# Interface substitutions in a minibinder against a SET domain-containing protein

The starting design was a 94-residue minibinder modelled against a SET domain-containing protein from Mucoromycotina. It paired a short strand with a target strand, ran a long loop across the adjacent surface and rested two helices beside it.

Target sequence: MAHYRNIKTGSPPSGWTPEVKYIENVVWSSTVPKEVRDLYEPKRGAQETRTINFLKEHVNLTGTYPANKEQRRNIKIKKLTDKSHPCCGAYGLFAAQNLQPRQLVLDYLGIIEYKTYDLASDYVLRLGADVSIDAAYYGNEARFCNDFRGVSAGPNVCFQNYMDSQTKHIRIGIFVLGNRKIKKGEELLVTYGKAFWSNRGIDMSHQNHSNQQ

Starting design: RERREIPPSDDPNEMLGGRRARRAFENMAASLPGDDGRRLLALAEPLPDDDPRYARAFDALVSPPRPRRLSDVAAALLGTSDLAEAERRLAAAR

Predicted structure:
Amino acid sequence: MAHYRNIKTGSPPSGWTPEVKYIENVVWSSTVPKEVRDLYEPKRGAQETRTINFLKEHVNLTGTYPANKEQRRNIKIKKLTDKSHPCCGAYGLFAAQNLQPRQLVLDYLGIIEYKTYDLASDYVLRLGADVSIDAAYYGNEARFCNDFRGVSAGPNVCFQNYMDSQTKHIRIGIFVLGNRKIKKGEELLVTYGKAFWSNRGIDMSHQNHSNQQ
Amino acid sequence: RERREIPPSDDPNEMLGGRRARRAFENMAASLPGDDGRRLLALAEPLPDDDPRYARAFDALVSPPRPRRLSDVAAALLGTSDLAEAERRLAAAR
């Protein structure tokens, strides 16, 4: 793993794991070309030069932008003790207050890496065609959002790119699904998606819920 | 350690890596009644921590809506489509 000795870490929540450094913003690996980073983090005040196709790929939610430190009020991590839960013994991510359809719940933070990802990491999330976020060693509470399989009939949140309305930076966060409301105390559950399961030898065509008939 | 190229995908926000499938499988197998969990864990013992068969076995164990057949789980762990052989291997497991 690349060394990030000068990374500014933040104050973790109570019960945070000592093996993961808590961060309050994404960290860009030195392997990411400046031209690629500029697509995601344009300089302050710069004119928009990104293509329409690039922006459409990353701007699916109107009027959404990150809450500053208030995102942490939306969620709470808890150690999972129910033996029927597939992640028993690890942590889950839970609603700390009622959450509304399409709400931005929490940014997903980690190290942004270029072209390749650590096959052994449980915490790699695709950000773009050639970039991913890895939360194995540096991250925030979003890394504890578990897949719905074996817990619930379906997900209640998704990972989604969005553009910060002030900075125009492309970020990725946890959003409540449009057909869901989440009550305080409910676990946030996502689908990890086709690539996660295909990389582990699962044929998603047999496991697509829309094709259960 | 081992690194892989980010694959092309129509799902831009998917999770890409990890060994979580082994833990998830082991937890769910351990919750099974009688000797079923023990036998499945015995079949899984030779697999490396990151073996893709863990994800297939986990999915076979927990996915609705089909009836769960332990021979399907064993087949996933053994990497075979031969259910009769998977059933024999499961029945023989310690």

The structures and binding effects described here were all predicted by a model, and experiments might show otherwise. Each design was made from, and compared with, the best design so far. Residues belong to the binder unless identified as the target's.

## The strand, long loop and first helix

Ser9 to Asn together with Gly17 to Ser was predicted to weaken binding. The backbone of Gly17, in the long loop, had hydrogen-bonded to target Arg200, while Ser9 only grazed target Arg126. The variant could not be placed reliably, leaving the cause uncertain.

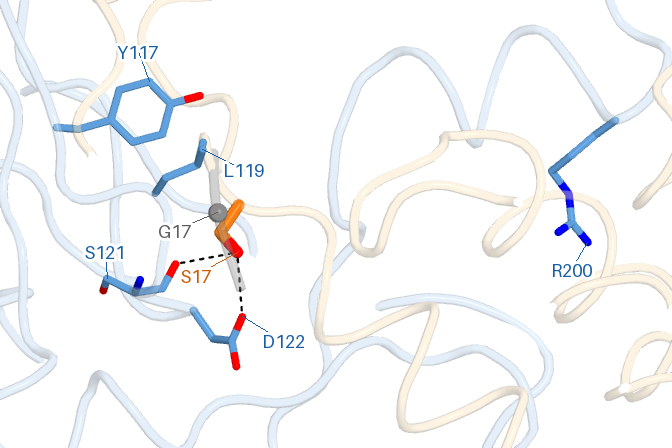
Gly17 to Ser, with the old side chain gray, the new one orange, and target Tyr117, Leu119, Ser121, Asp122 and Arg200 blue. Dashes in these pictures mark polar contacts in a single prediction; the text goes by what most predictions agree on, which may be fewer bonds.

Glu5 to Lys left computed binding about the same, and the starting design was retained. Either strand residue only brushed target Lys115, Thr116 and Tyr117, which may explain the tolerance of charge reversal.

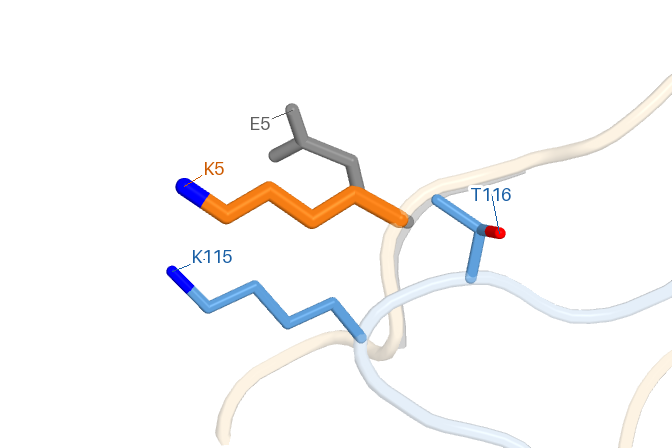
Glu5 to Lys beside target Lys115 and Thr116.

Gly17 to Pro gave a predicted gain and was carried forward. Proline gave up the hydrogen bond to target Arg200 but rested against target Ala195, and Arg20 gained contact with target Phe196. Its ring plausibly added nonpolar contact while restraining the loop.

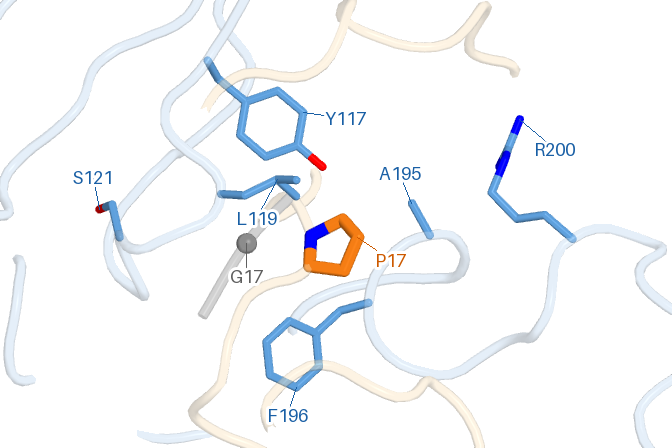
Gly17 to Pro near target Ala195, Phe196 and Arg200.

With Arg20 to Met, in the first helix, computed binding went down. Methionine still met target Asp122 and Tyr192 but lost the hydrogen bonds to the former's backbone and to the latter, along with contact with target Tyr123 and Phe196. The site appeared to need arginine's reach and polar tip.

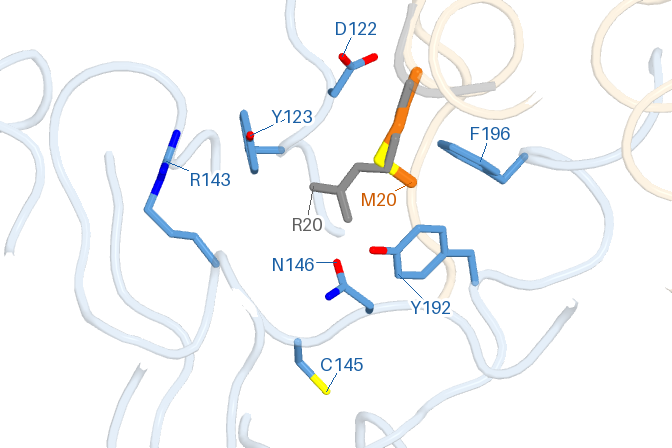
Arg20 to Met among target Asp122, Tyr123, Tyr192 and Phe196.

Leu16 to Asn with Ala24 to Met was predicted to strengthen binding, and both were kept. The pose shifted: Asn16 exchanged backbone pairing with target Val124 for hydrogen bonds to the backbone of target Asp118, Leu119 and Ser121, and Glu14 lost its salt bridge to target Arg126. Where Ala24 had scarcely reached target Pro86, the longer Met24 lay against target Pro86, Asp147 and Trp197. Either substitution could have contributed.

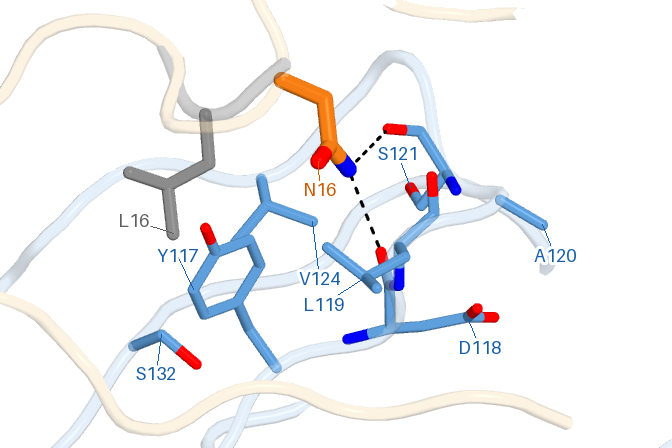
Leu16 to Asn near target Asp118, Leu119, Ser121 and Val124.

## The amino-terminal segment and third helix

For Pro12 to Gln with Asp51 to Phe, the predicted effect was negative. Loop position 12 lost its backbone hydrogen bond to target Arg126. Phe51, just before the third helix, contacted target Tyr192, Gly193, Phe196 and Trp197, a surface that aspartate had hardly reached, so added aromatic contact did not ensure improvement.

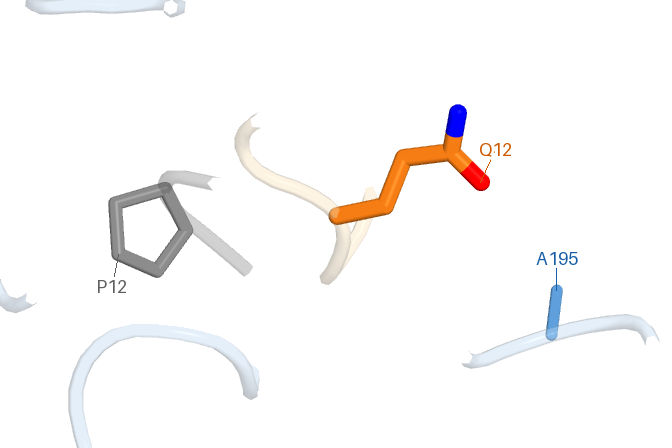
Pro12 to Gln near target Ala195, with the old binder overlaid on the new pose.

Glu5 to Thr with Pro12 to Ile made little difference to predicted binding and was not kept. Position 5 stayed peripheral. Ile12 lay along target Gly193, Lys194 and Ala195, while Asn13 took over the backbone bond to target Arg126, possibly an even exchange.

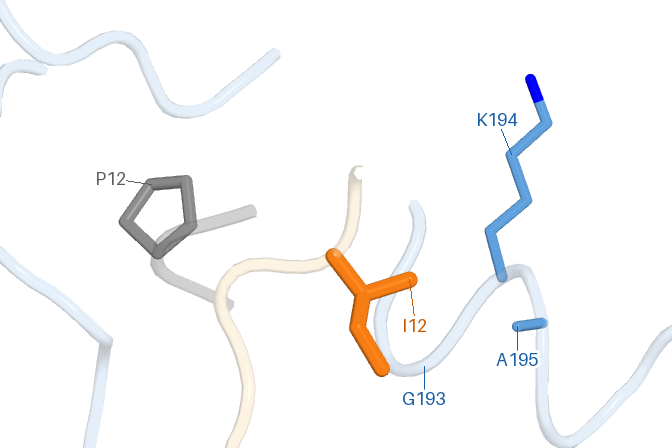
Pro12 to Ile beside target Gly193, Lys194 and Ala195, with the old binder overlaid on the new pose.

Asp51 to Ala produced a predicted loss. Aspartate had only skimmed target Phe196 and alanine made no lasting contact, so local contacts explained little. Elsewhere, Asn16 lost contact with target Leu119 and Arg19 with target Ala120, suggesting an indirect effect.

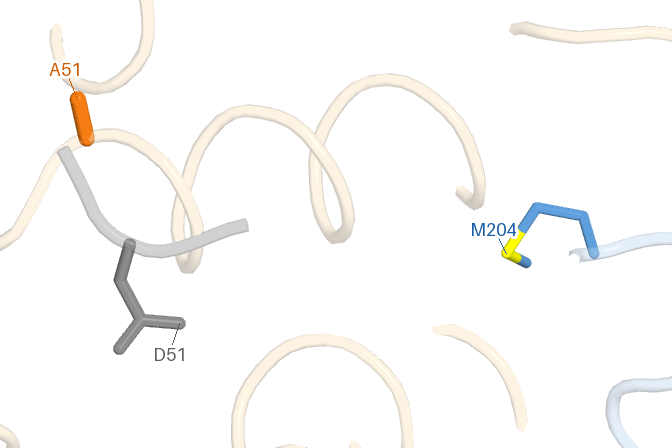
Asp51 to Ala, shown with target Met204.

After Arg1 to Glu and Asn16 to Leu, computed binding was essentially level, and neither was adopted. Glu1 largely lost arginine's contacts with target Asp118 and Ala120. In a shifted pose, Leu16 again paired with the backbone of target Val124, and Glu14 regained its salt bridge to target Arg126. The loop thus seemed to have two workable arrangements.

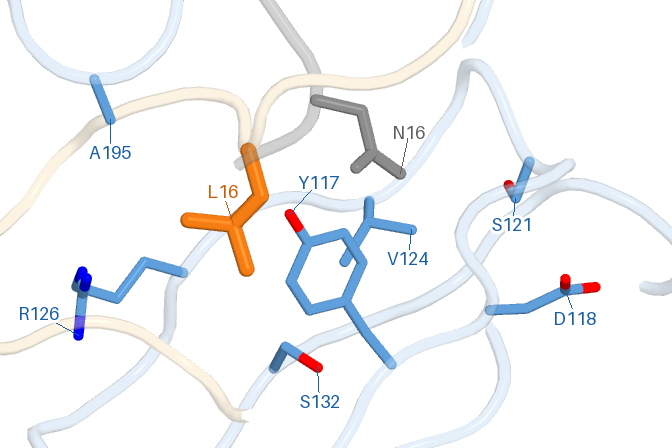
Asn16 to Leu near target Tyr117, Val124 and Arg126.

Ser9 to Asp with Arg56 to Gly had a roughly neutral predicted effect and was not retained. Position 9 lost its backbone hydrogen bond to target Arg126, although Asn13 formed one. Gly56, in the third helix, kept little of arginine's contact with target Arg200, which appeared dispensable here.

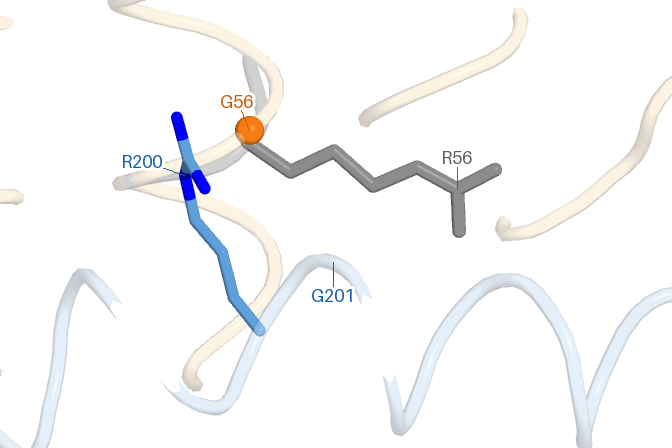
Arg56 to Gly beside target Arg200 and Gly201.

With Pro52 to Asp and Asp59 to Leu, both in the third helix, predicted binding was weaker. Position 52 left target Phe196 and formed a salt bridge with target Arg200. Position 59 gave up its own bridge to that arginine for nonpolar contact with target Trp197 and Ile202.

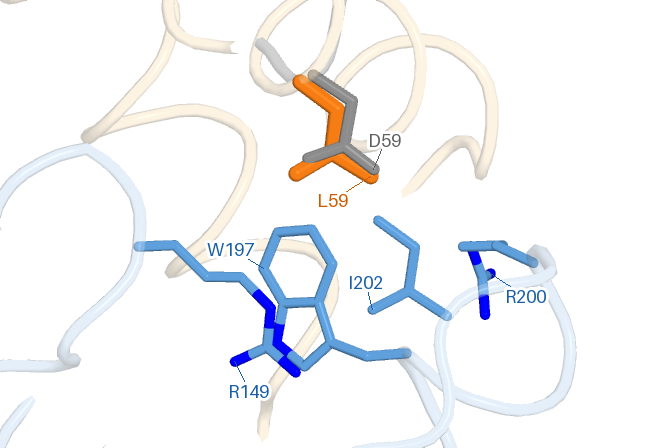
Asp59 to Leu near target Trp197, Arg200 and Ile202.

Asp59 to Leu alone was predicted to weaken binding. Leucine lay against target Arg149, Trp197 and Ile202, but the salt bridge was gone and Asn16 lost contacts with target Tyr117, Asp118 and Leu119. A carboxylate probably suited this arginine-flanked site better than a hydrocarbon.

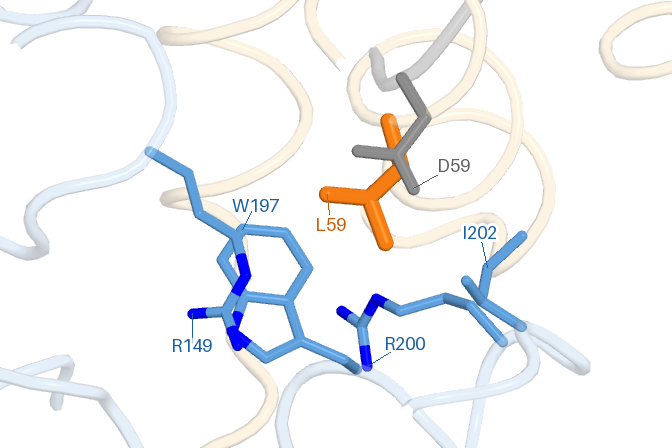
Asp59 to Leu among target Arg149, Trp197, Arg200 and Ile202.

## The paired strand and the central interface

Arg3 to Pro with Asn13 to Ile lowered computed binding. Pro3 lost arginine's salt bridge to target Glu113 and hydrogen bonds to target Thr116, and neighbouring Glu2 came unpaired from target Leu119, consistent with proline's poor fit in strands. Ile13 gave up contacts with target Phe159 and Thr191 for a backbone bond to target Arg126. The two effects were not separated.

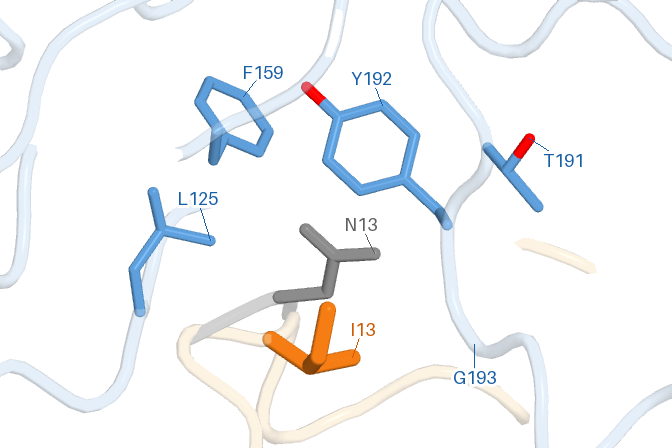
Asn13 to Ile near target Leu125, Phe159 and Thr191.

Glu5 to Asp combined with Asp59 to Leu gave a large predicted loss. The pose shifted, and salt bridges disappeared between position 59 and target Arg200 and between Arg23 and target Asp122. Leu59 alone had cost less, implicating Asp5 in this combination, although its unchanged, marginal contacts did not show why.

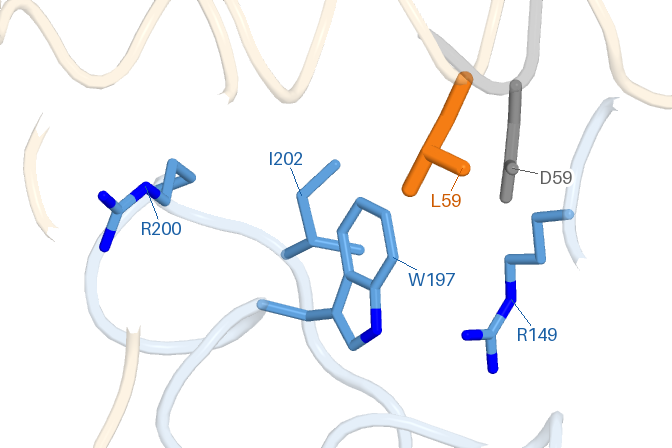
Asp59 to Leu, shown with target Arg149, Trp197 and Arg200.

With Arg3 to Tyr and Arg20 to Met, computed binding went down sharply. Tyr3 still lay along the target strand but lacked the polar links to target Glu113 and Thr116, and Met20 lacked the hydrogen bond to the backbone of target Asp122. Nonpolar contact apparently could not make up for losing both guanidinium groups.

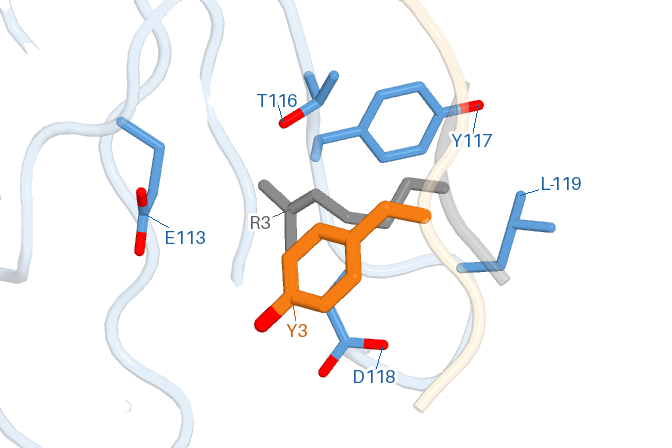
Arg3 to Tyr beside target Glu113, Thr116, Tyr117 and Asp118.

Asn16 to Phe with Ser31 to Thr made predicted binding stronger, and both were kept. In a shifted pose, Phe16 replaced asparagine's hydrogen bonds with backbone pairing to target Val124 and nestled among target Tyr117, Val124, Arg126 and Ala195. Asp10 gained a salt bridge to target Lys194. Thr31, in the first helix, only grazed target Lys83, as serine had. The contacts pointed to the aromatic ring, although no design isolated it.

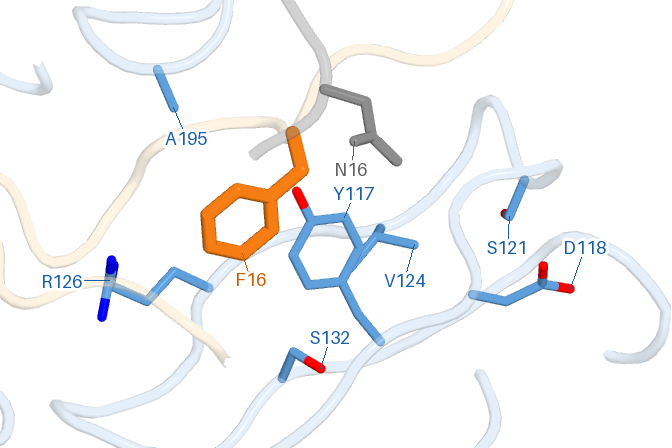
Asn16 to Phe among target Tyr117, Val124, Arg126 and Ala195.

## The whole interface

This last design was the best overall, with far stronger predicted binding than the start. It differed by Leu16 to Phe, Gly17 to Pro, Ala24 to Met and Ser31 to Thr, and its interface was modelled with confidence.

Final design: RERREIPPSDDPNEMFPGRRARRMFENMAATLPGDDGRRLLALAEPLPDDDPRYARAFDALVSPPRPRRLSDVAAALLGTSDLAEAERRLAAAR

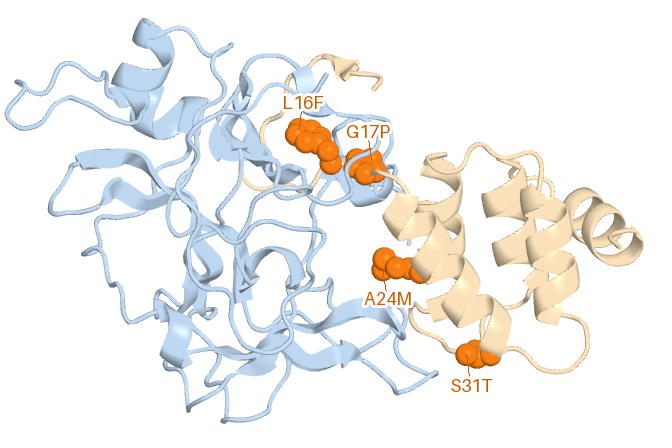
The final complex, with the target pale blue, the binder pale orange and side chains differing from the start as orange spheres.

The predictions favored a binder that paired its backbone with target Lys115, Tyr117 and Leu119 through the amino-terminal segment, and with target Val124 and Arg126 through the loop. Nonpolar side chains filled the centre: Met15, never varied, among target Tyr123, Leu125, Phe159 and Tyr192, followed by a bulky residue at 16 and proline at 17. Met24 and the unvaried Phe58 covered target Pro86 and Trp197.

Around this core, the predictions favored arginine at 3 for target Glu113 and Thr116, arginine at 20 for target Asp122 and Tyr192, and aspartate at 59 for a target arginine, Arg149 in the final pose. They disfavored replacing these charged residues, or Asp51, with hydrophobic ones, even where new contacts formed.